# Editing a minibinder against phospholipase D from Nitrosomonadales

Target sequence: MTVSNIARWASALGGLLAVTASWALEPMATPLAAPVTANVRVAFTPGDDAAGQIIDAIRQARKQVLVQAFSFTHDGIARALIDAHKRGIDVKLIADTEQTGKMKREQVTGMARAGVPVWLDGEHQSAHNKVMVIDAGQPSALIVTGSYNFTRAAQHKNAENVVFIGGNDVLVRSYVANWQRHFAHSRPLVLH

Starting binder: SNRTIYMTVTIDPDPDKVDEDGFPSEYTITVTPTDPYDDDDDLEADKERVAKIIAETLGLTEVS

Predicted complex (target, then binder):
Amino acid sequence: MTVSNIARWASALGGLLAVTASWALEPMATPLAAPVTANVRVAFTPGDDAAGQIIDAIRQARKQVLVQAFSFTHDGIARALIDAHKRGIDVKLIADTEQTGKMKREQVTGMARAGVPVWLDGEHQSAHNKVMVIDAGQPSALIVTGSYNFTRAAQHKNAENVVFIGGNDVLVRSYVANWQRHFAHSRPLVLH
Amino acid sequence: SNRTIYMTVTIDPDPDKVDEDGFPSEYTITVTPTDPYDDDDDLEADKERVAKIIAETLGLTEVS
Repeated sequence: MTVSNIARWASALGGLLAVTASWALEPMATPLAAPVTANVRVAFTPGDDAAGQIIDAIRQARKQVLVQAFSFTHDGIARALIDAHKRGIDVKLIADTEQTGKMKREQVTGMARAGVPVWLDGEHQSAHNKVMVIDAGQPSALIVTGSYNFTRAAQHKNAENVVFIGGNDVLVRSYVANWQRHFAHSRPLVLH
Repeated sequence: SNRTIYMTVTIDPDPDKVDEDGFPSEYTITVTPTDPYDDDDDLEADKERVAKIIAETLGLTEVS
């Protein structure tokens, strides 16, 4: 066989083609100093009912839902957040200033009119996060993240993923800290 | 959805791979199904999909 290390891999049938991959930390990412264990659930669109799973997660919230949104036009998800707020859940939303201002069917203003505390983040070229942090500090804590904007297009037209991450307080605290960092420079939405 | 994927994911820093400041620079991602799988090929495909999604979420890029 070849005189290189390839001989060890090429001789070992297809089973060794599944050798565990290593993952390098990107230069701007935060290192994890200790092992992290999490429970993960994934929905893929089109095909999976990602909106329904997001709505169910909001409905199960016991204490708090922190939201960061770029585009928010999905009326069902907006209604779930409004209903959670009416239930006494601490719902707080940060949305992108420019995207919210230009979207015809944006739901952010309607949520604010319903009493949901809303801020607009205009400090970045795009406030492009699509994140919910549910029940931070509780056993039920859950991160909702991925490529999925809270829009009908993300549910029906775009190829998206939605990731639900639970069971790890380190990850949850990181997401809360990020929300708070962006909150610190966001401005309250003014209703006219 | 018709099929919800449930996994336990462990992200372990490689103790031999550190940056110039001594912080971990490489990791192993281990994905274990929470429920039994009927098909091994489906299981391996779902593990790879979950690992990639978690890696992207945490700012990790596959080395090899």

All structures and binding effects here are computed, not measured, and may be mistaken.

## p.Phe23Leu and p.Ile53Lys

Binder loop residue Phe23 rests on target Pro31, while Ile53, in the helix, sits against target Val42, Phe44 and Val163. The predicted effect is strongly negative, and no reliable pose emerges. Burying a charged lysine in that hydrophobic patch is a likely cause, though the edits are not separated.

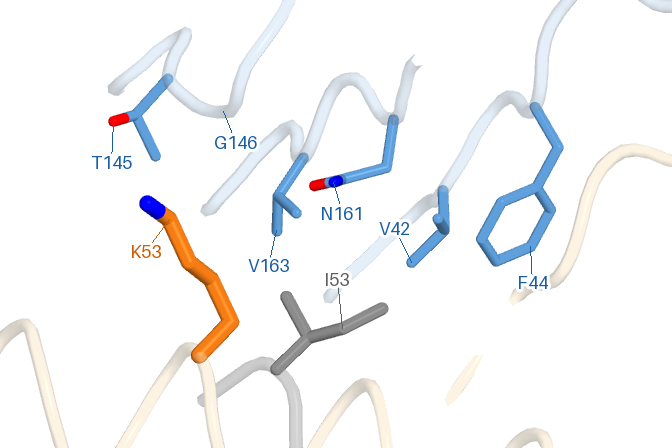
p.Ile53Lys near target Val42, Phe44 and Val163, with the old side chain gray, the new one orange and target residues blue. The close-ups each come from a single predicted structure, whose polar contacts are dashed; the text counts only contacts that most of the models share.

## p.Tyr6Asp and p.Thr57Ile

Tyr6, on the binder's first strand, lies against target Arg41; Thr57, in the helix, meets target Tyr175. Predicted affinity increases, and this design becomes the parent. Asp6 only grazes Arg41, Ile57 keeps the Tyr175 contact, and binder Ile5 gains target Val42. Either charge complementarity or the greasier isoleucine could be responsible.

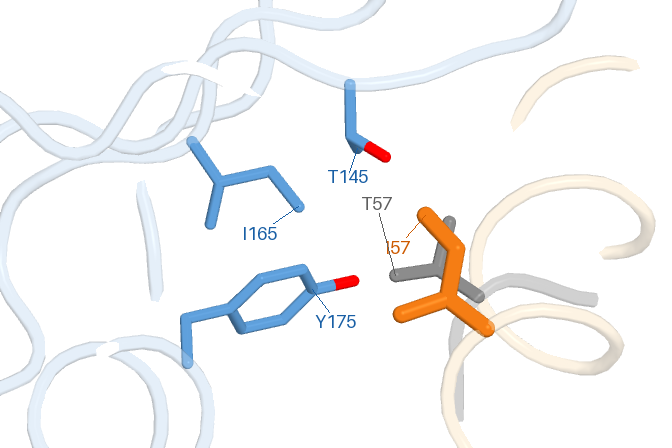
p.Thr57Ile with target Thr145, Ile165 and Tyr175.

## p.Arg49Ile and p.Leu58Asp

In the binder's helix, Arg49 leans on target Phe44, and Leu58 brushes target Leu25, Ala29, Leu32 and Leu171. This design is predicted to bind far worse and has no dependable pose. Aspartate probably suits those nonpolar neighbors poorly, but losing the arginine may matter too.

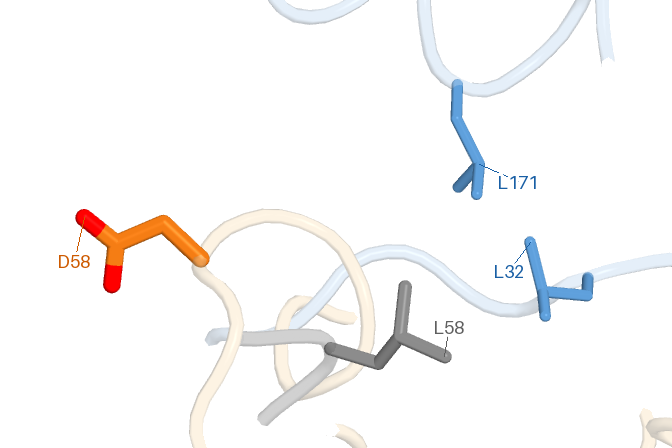
p.Leu58Asp overlaid on the parent's pose, near target Leu32 and Leu171.

## p.Ala51Val and p.Glu62Asp

Binder Ala51, in the helix, skims target Trp23, and Glu62, in the tail, contacts target Ala21 and Trp23. Predicted affinity decreases. Val51 presses closer to Trp23, but the shorter Asp62 loses Ala21. Binder Thr8 also gives up its hydrogen bond to target Asn39, which bonds to binder Asp6 and Met7 instead. These rearrangements may outweigh the added packing.

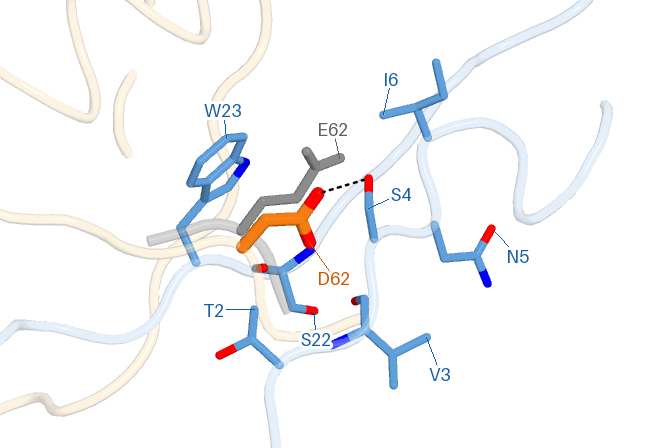
p.Glu62Asp among target residues including Ser22 and Trp23.

## p.Asp12Thr

Asp12, on the binder's first strand, makes marginal contact with target Pro35. Predicted binding is essentially unchanged, so the parent stays. Threonine is just as peripheral, which suggests that little depends on this side chain.

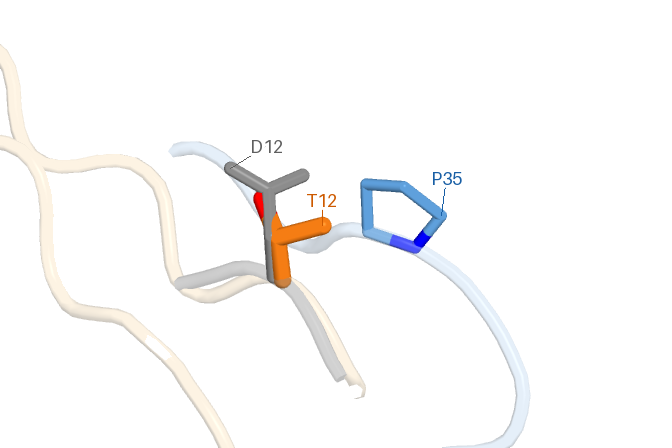
p.Asp12Thr beside target Pro35.

## p.Arg49Lys and p.Ile53Met

Binder Arg49 and Ile53 share target Phe44, with Ile53 also covering target Val42 and Val163. The design is predicted to bind more weakly. Met53 keeps those contacts and adds target Asn161, whereas Lys49 hardly reaches Phe44. Lysine retains the charge but lacks arginine's flat guanidinium group, which may suit the ring better. Methionine's flexibility could also carry a cost.

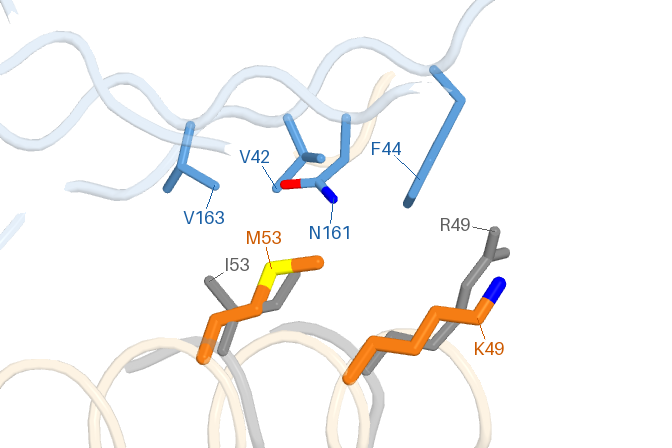
p.Arg49Lys and p.Ile53Met with target Val42, Phe44, Asn161 and Val163.

## p.Ser1Tyr and p.Ala51Gly

The binder's N-terminal Ser1 has no lasting target contact, and Ala51 lightly touches target Trp23. The predicted effect is negative. Tyr1 merely brushes target Gly47, Gly51 still skims Trp23, and binder Ile5 loses target Val42. Glycine may loosen the helix while tyrosine offers little in return.

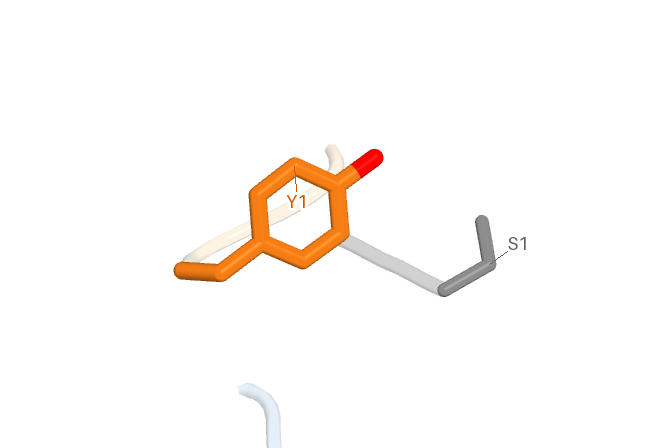
p.Ser1Tyr, with the parent overlaid on the new pose and no target residue close enough to draw.

## p.Val31Pro

Val31, on the binder's second strand, makes no steady contact with the target. With this single edit, the design is predicted to bind much more tightly and becomes the parent. Pro31 stays off the target too, but the pose moves: binder Ile5, Ser25 and Glu26 lose contacts with target Val42, Leu25 and Ala24, respectively. The contacts do not explain the gain. Proline may restrict the backbone to a favorable shape.

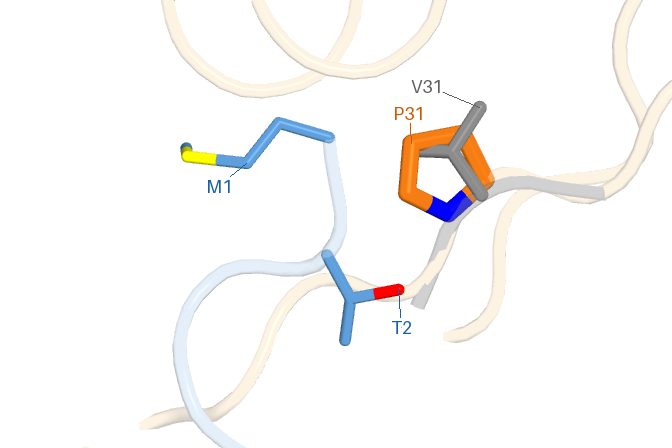
p.Val31Pro near target Met1 and Thr2, with the previous binder overlaid on the new pose.

## p.Arg3Leu and p.Ile29Leu

Binder Arg3, in the opening loop, grazes target Val42, Phe44 and Asp48; Ile29, on the second strand, grazes target Val3. Predicted affinity decreases sharply. In a shifted pose, Leu3 meets target Gly47 and Asp48, while Leu29 contacts Val3 and forms a backbone hydrogen bond with target Met1. Binder Thr10 loses its hydrogen bond to target Thr37. That loss, or removing a positive charge near Asp48, may contribute.

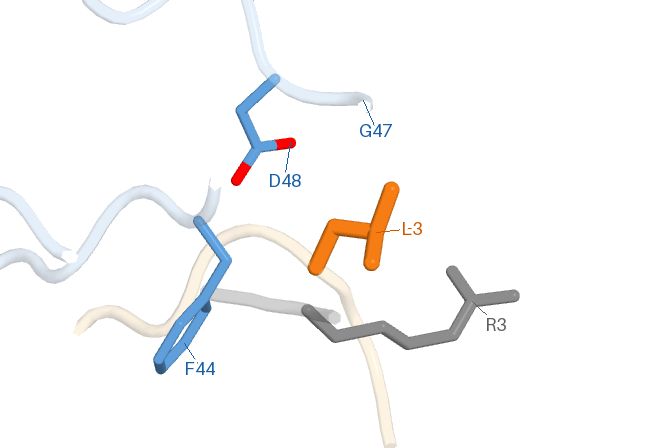
p.Arg3Leu with target Phe44, Gly47 and Asp48.

## p.Asp6Leu and p.Phe23Thr

In the current parent, Asp6 forms a salt bridge with target Arg41, and Phe23 rests on target Pro31. The design is predicted to bind much worse. Both replacements still touch those partners, but leucine cannot pair with arginine's charge. The missing salt bridge is the likeliest explanation, although Thr23 may share the blame.

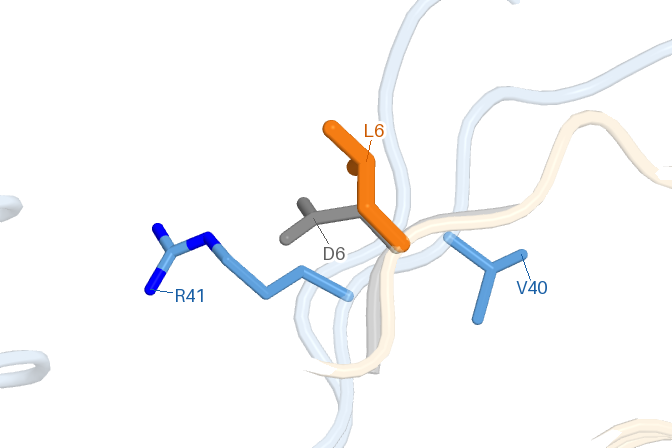
p.Asp6Leu beside target Val40 and Arg41, with the parent overlaid on the new pose.

## p.Arg49Ile

Binder Arg49, which lies against target Phe44, is now edited alone. The predicted effect is large and negative. Ile49 scarcely reaches the ring, the pose shifts, and binder Ile53 also loses Phe44. Binder Thr10 no longer hydrogen-bonds to target Thr37. Despite new contacts along the helix, a short, branched side chain apparently cannot replace arginine's reach.

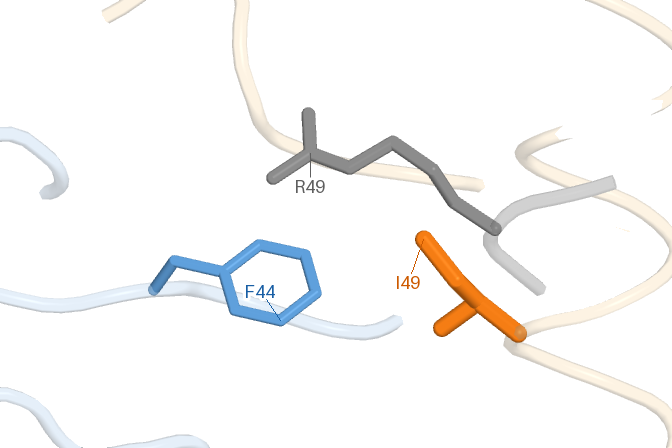
p.Arg49Ile beside target Phe44.

## p.Ile53Leu and p.Glu62Ile

Binder Ile53 now contacts target Phe44 and Asn161, while Glu62 only brushes target Met1. Predicted affinity stays about level, and the parent is retained. As the pose adjusts, Leu53 keeps both partners and adds target Val42, and Ile62 has no steady contact. Leucine seems an adequate hydrophobic substitute, unless the edits offset each other.

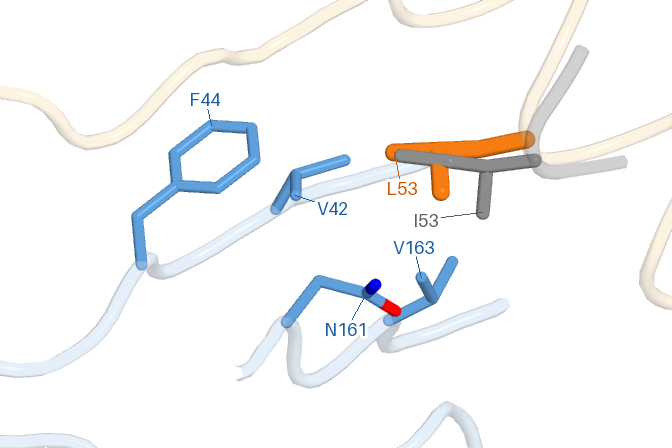
p.Ile53Leu with target Val42, Phe44, Asn161 and Val163.

## p.Leu43Pro and p.Leu58Ile

In the binder's helix, Leu43 stays clear of the target, and Leu58 skims target Pro27, Met28, Leu171 and Tyr175. This design is predicted to bind far more weakly. The pose changes, Pro43 remains out of contact, and Ile58 retains only a light touch on Leu171. Proline may disrupt the helix, and isoleucine's branching may fit less well.

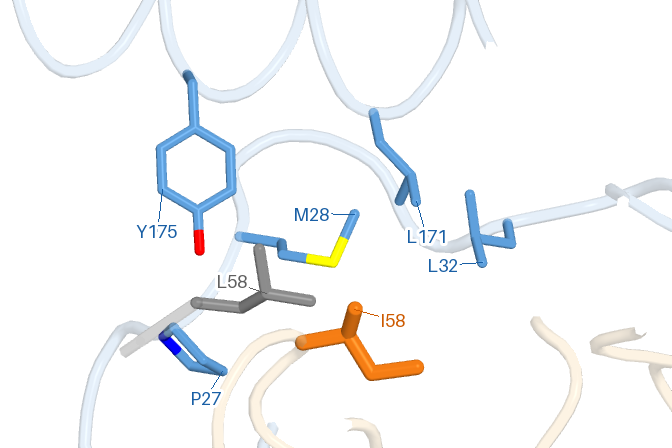
p.Leu58Ile near target Pro27, Met28, Leu171 and Tyr175.

## p.Phe23Asp and p.Thr32Val

Binder Phe23 lies on target Pro31; Thr32, on the second strand, has no stable target partner. The design is predicted to bind better and becomes the parent. The pose shifts, yet Asp23 still meets Pro31 and Val32 remains off the interface, so the contacts offer no clear explanation. Valine may favor the strand, or aspartate may suit the loop.

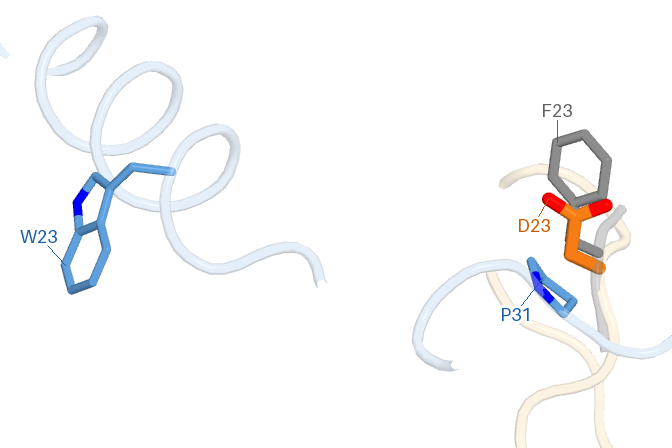
p.Phe23Asp with target Trp23 and Pro31.

## p.Leu60Thr

Leu60, just past the binder's helix, has no persistent target contact in this parent. Predicted affinity decreases steeply. Thr60 makes no contact either, but the binder moves: Asp6 loses its packing against target Arg41, Thr10 its hydrogen bond to target Thr37, and Leu58 its hold on target Met28. The leucine may support the binder's own fold, positioning those residues indirectly.

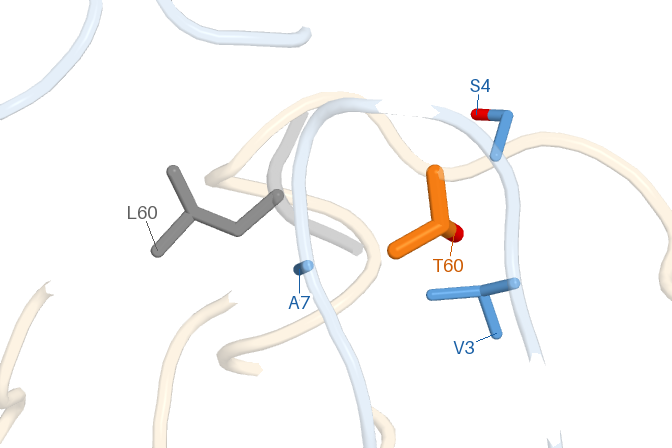
p.Leu60Thr near target Val3, Ser4 and Ala7, with the parent overlaid on the new pose.

## p.Val9Ala and p.Leu58Phe

Val9, on the binder's first strand, forms a backbone hydrogen bond with target Ala38 and covers target Val40. Binder Leu58 sits against target Met28 and Tyr175. The predicted effect is negative. Ala9 keeps the hydrogen bond but loses Val40, while Phe58 additionally reaches target Ile143, Ile165 and Leu171. A gap beside Val40 may outweigh that extra packing, or the ring may crowd the site.

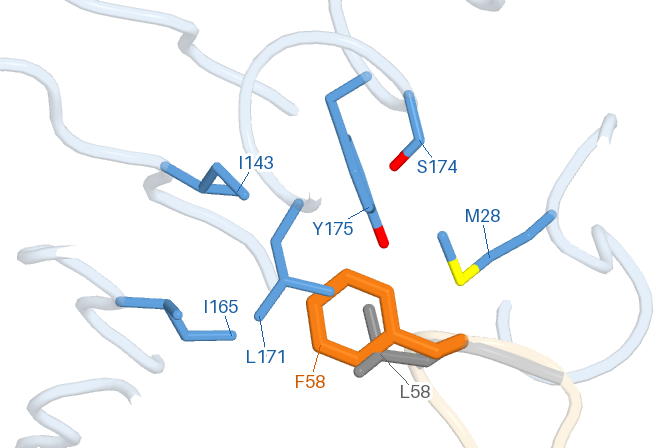
p.Leu58Phe among target Met28, Ile143, Ile165, Leu171 and Tyr175.

## What this target wants from a binder

The best design carries p.Tyr6Asp, p.Phe23Asp, p.Val31Pro, p.Thr32Val and p.Thr57Ile. It has a confidently modelled interface and is predicted to bind far better than the starting binder.

Final binder: SNRTIDMTVTIDPDPDKVDEDGDPSEYTITPVPTDPYDDDDDLEADKERVAKIIAEILGLTEVS

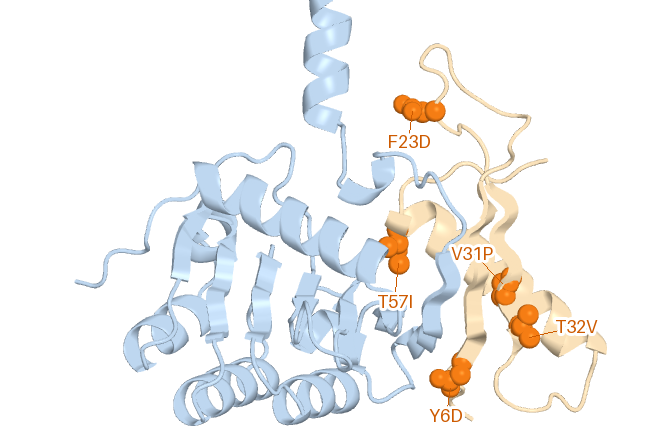
The final complex, with the target pale blue, the binder pale orange and side chains that differ from the start as orange spheres.

The predictions favor a binder strand paired with the target's, with binder Ile5, Met7, Val9 and Ile11 making backbone hydrogen bonds to target Val42, Val40, Ala38 and Val36. Along it, they favor an acid at position 6 for target Arg41, threonines at 8 and 10 to hydrogen-bond with target Asn39 and Thr37, and valine at 9 over target Val40.

On the binder's helix, the models prefer Arg49 and either isoleucine or leucine at 53 against target Phe44. Hydrophobic side chains complete this face: Ile54 on target Val40, Ile57 on target Thr145 and Val163, and Leu58 on target Met28 and Tyr175. Away from the interface, binder Pro31 and Leu60 are each favored by a single-edit comparison.

The clearest predicted liabilities are isoleucine at binder position 49 and threonine at 60. Paired edits also argue, less conclusively, against charges at 53 or 58, glycine or proline in the helix, and removing the acid at 6. Extra contacts alone do not reliably raise predicted affinity.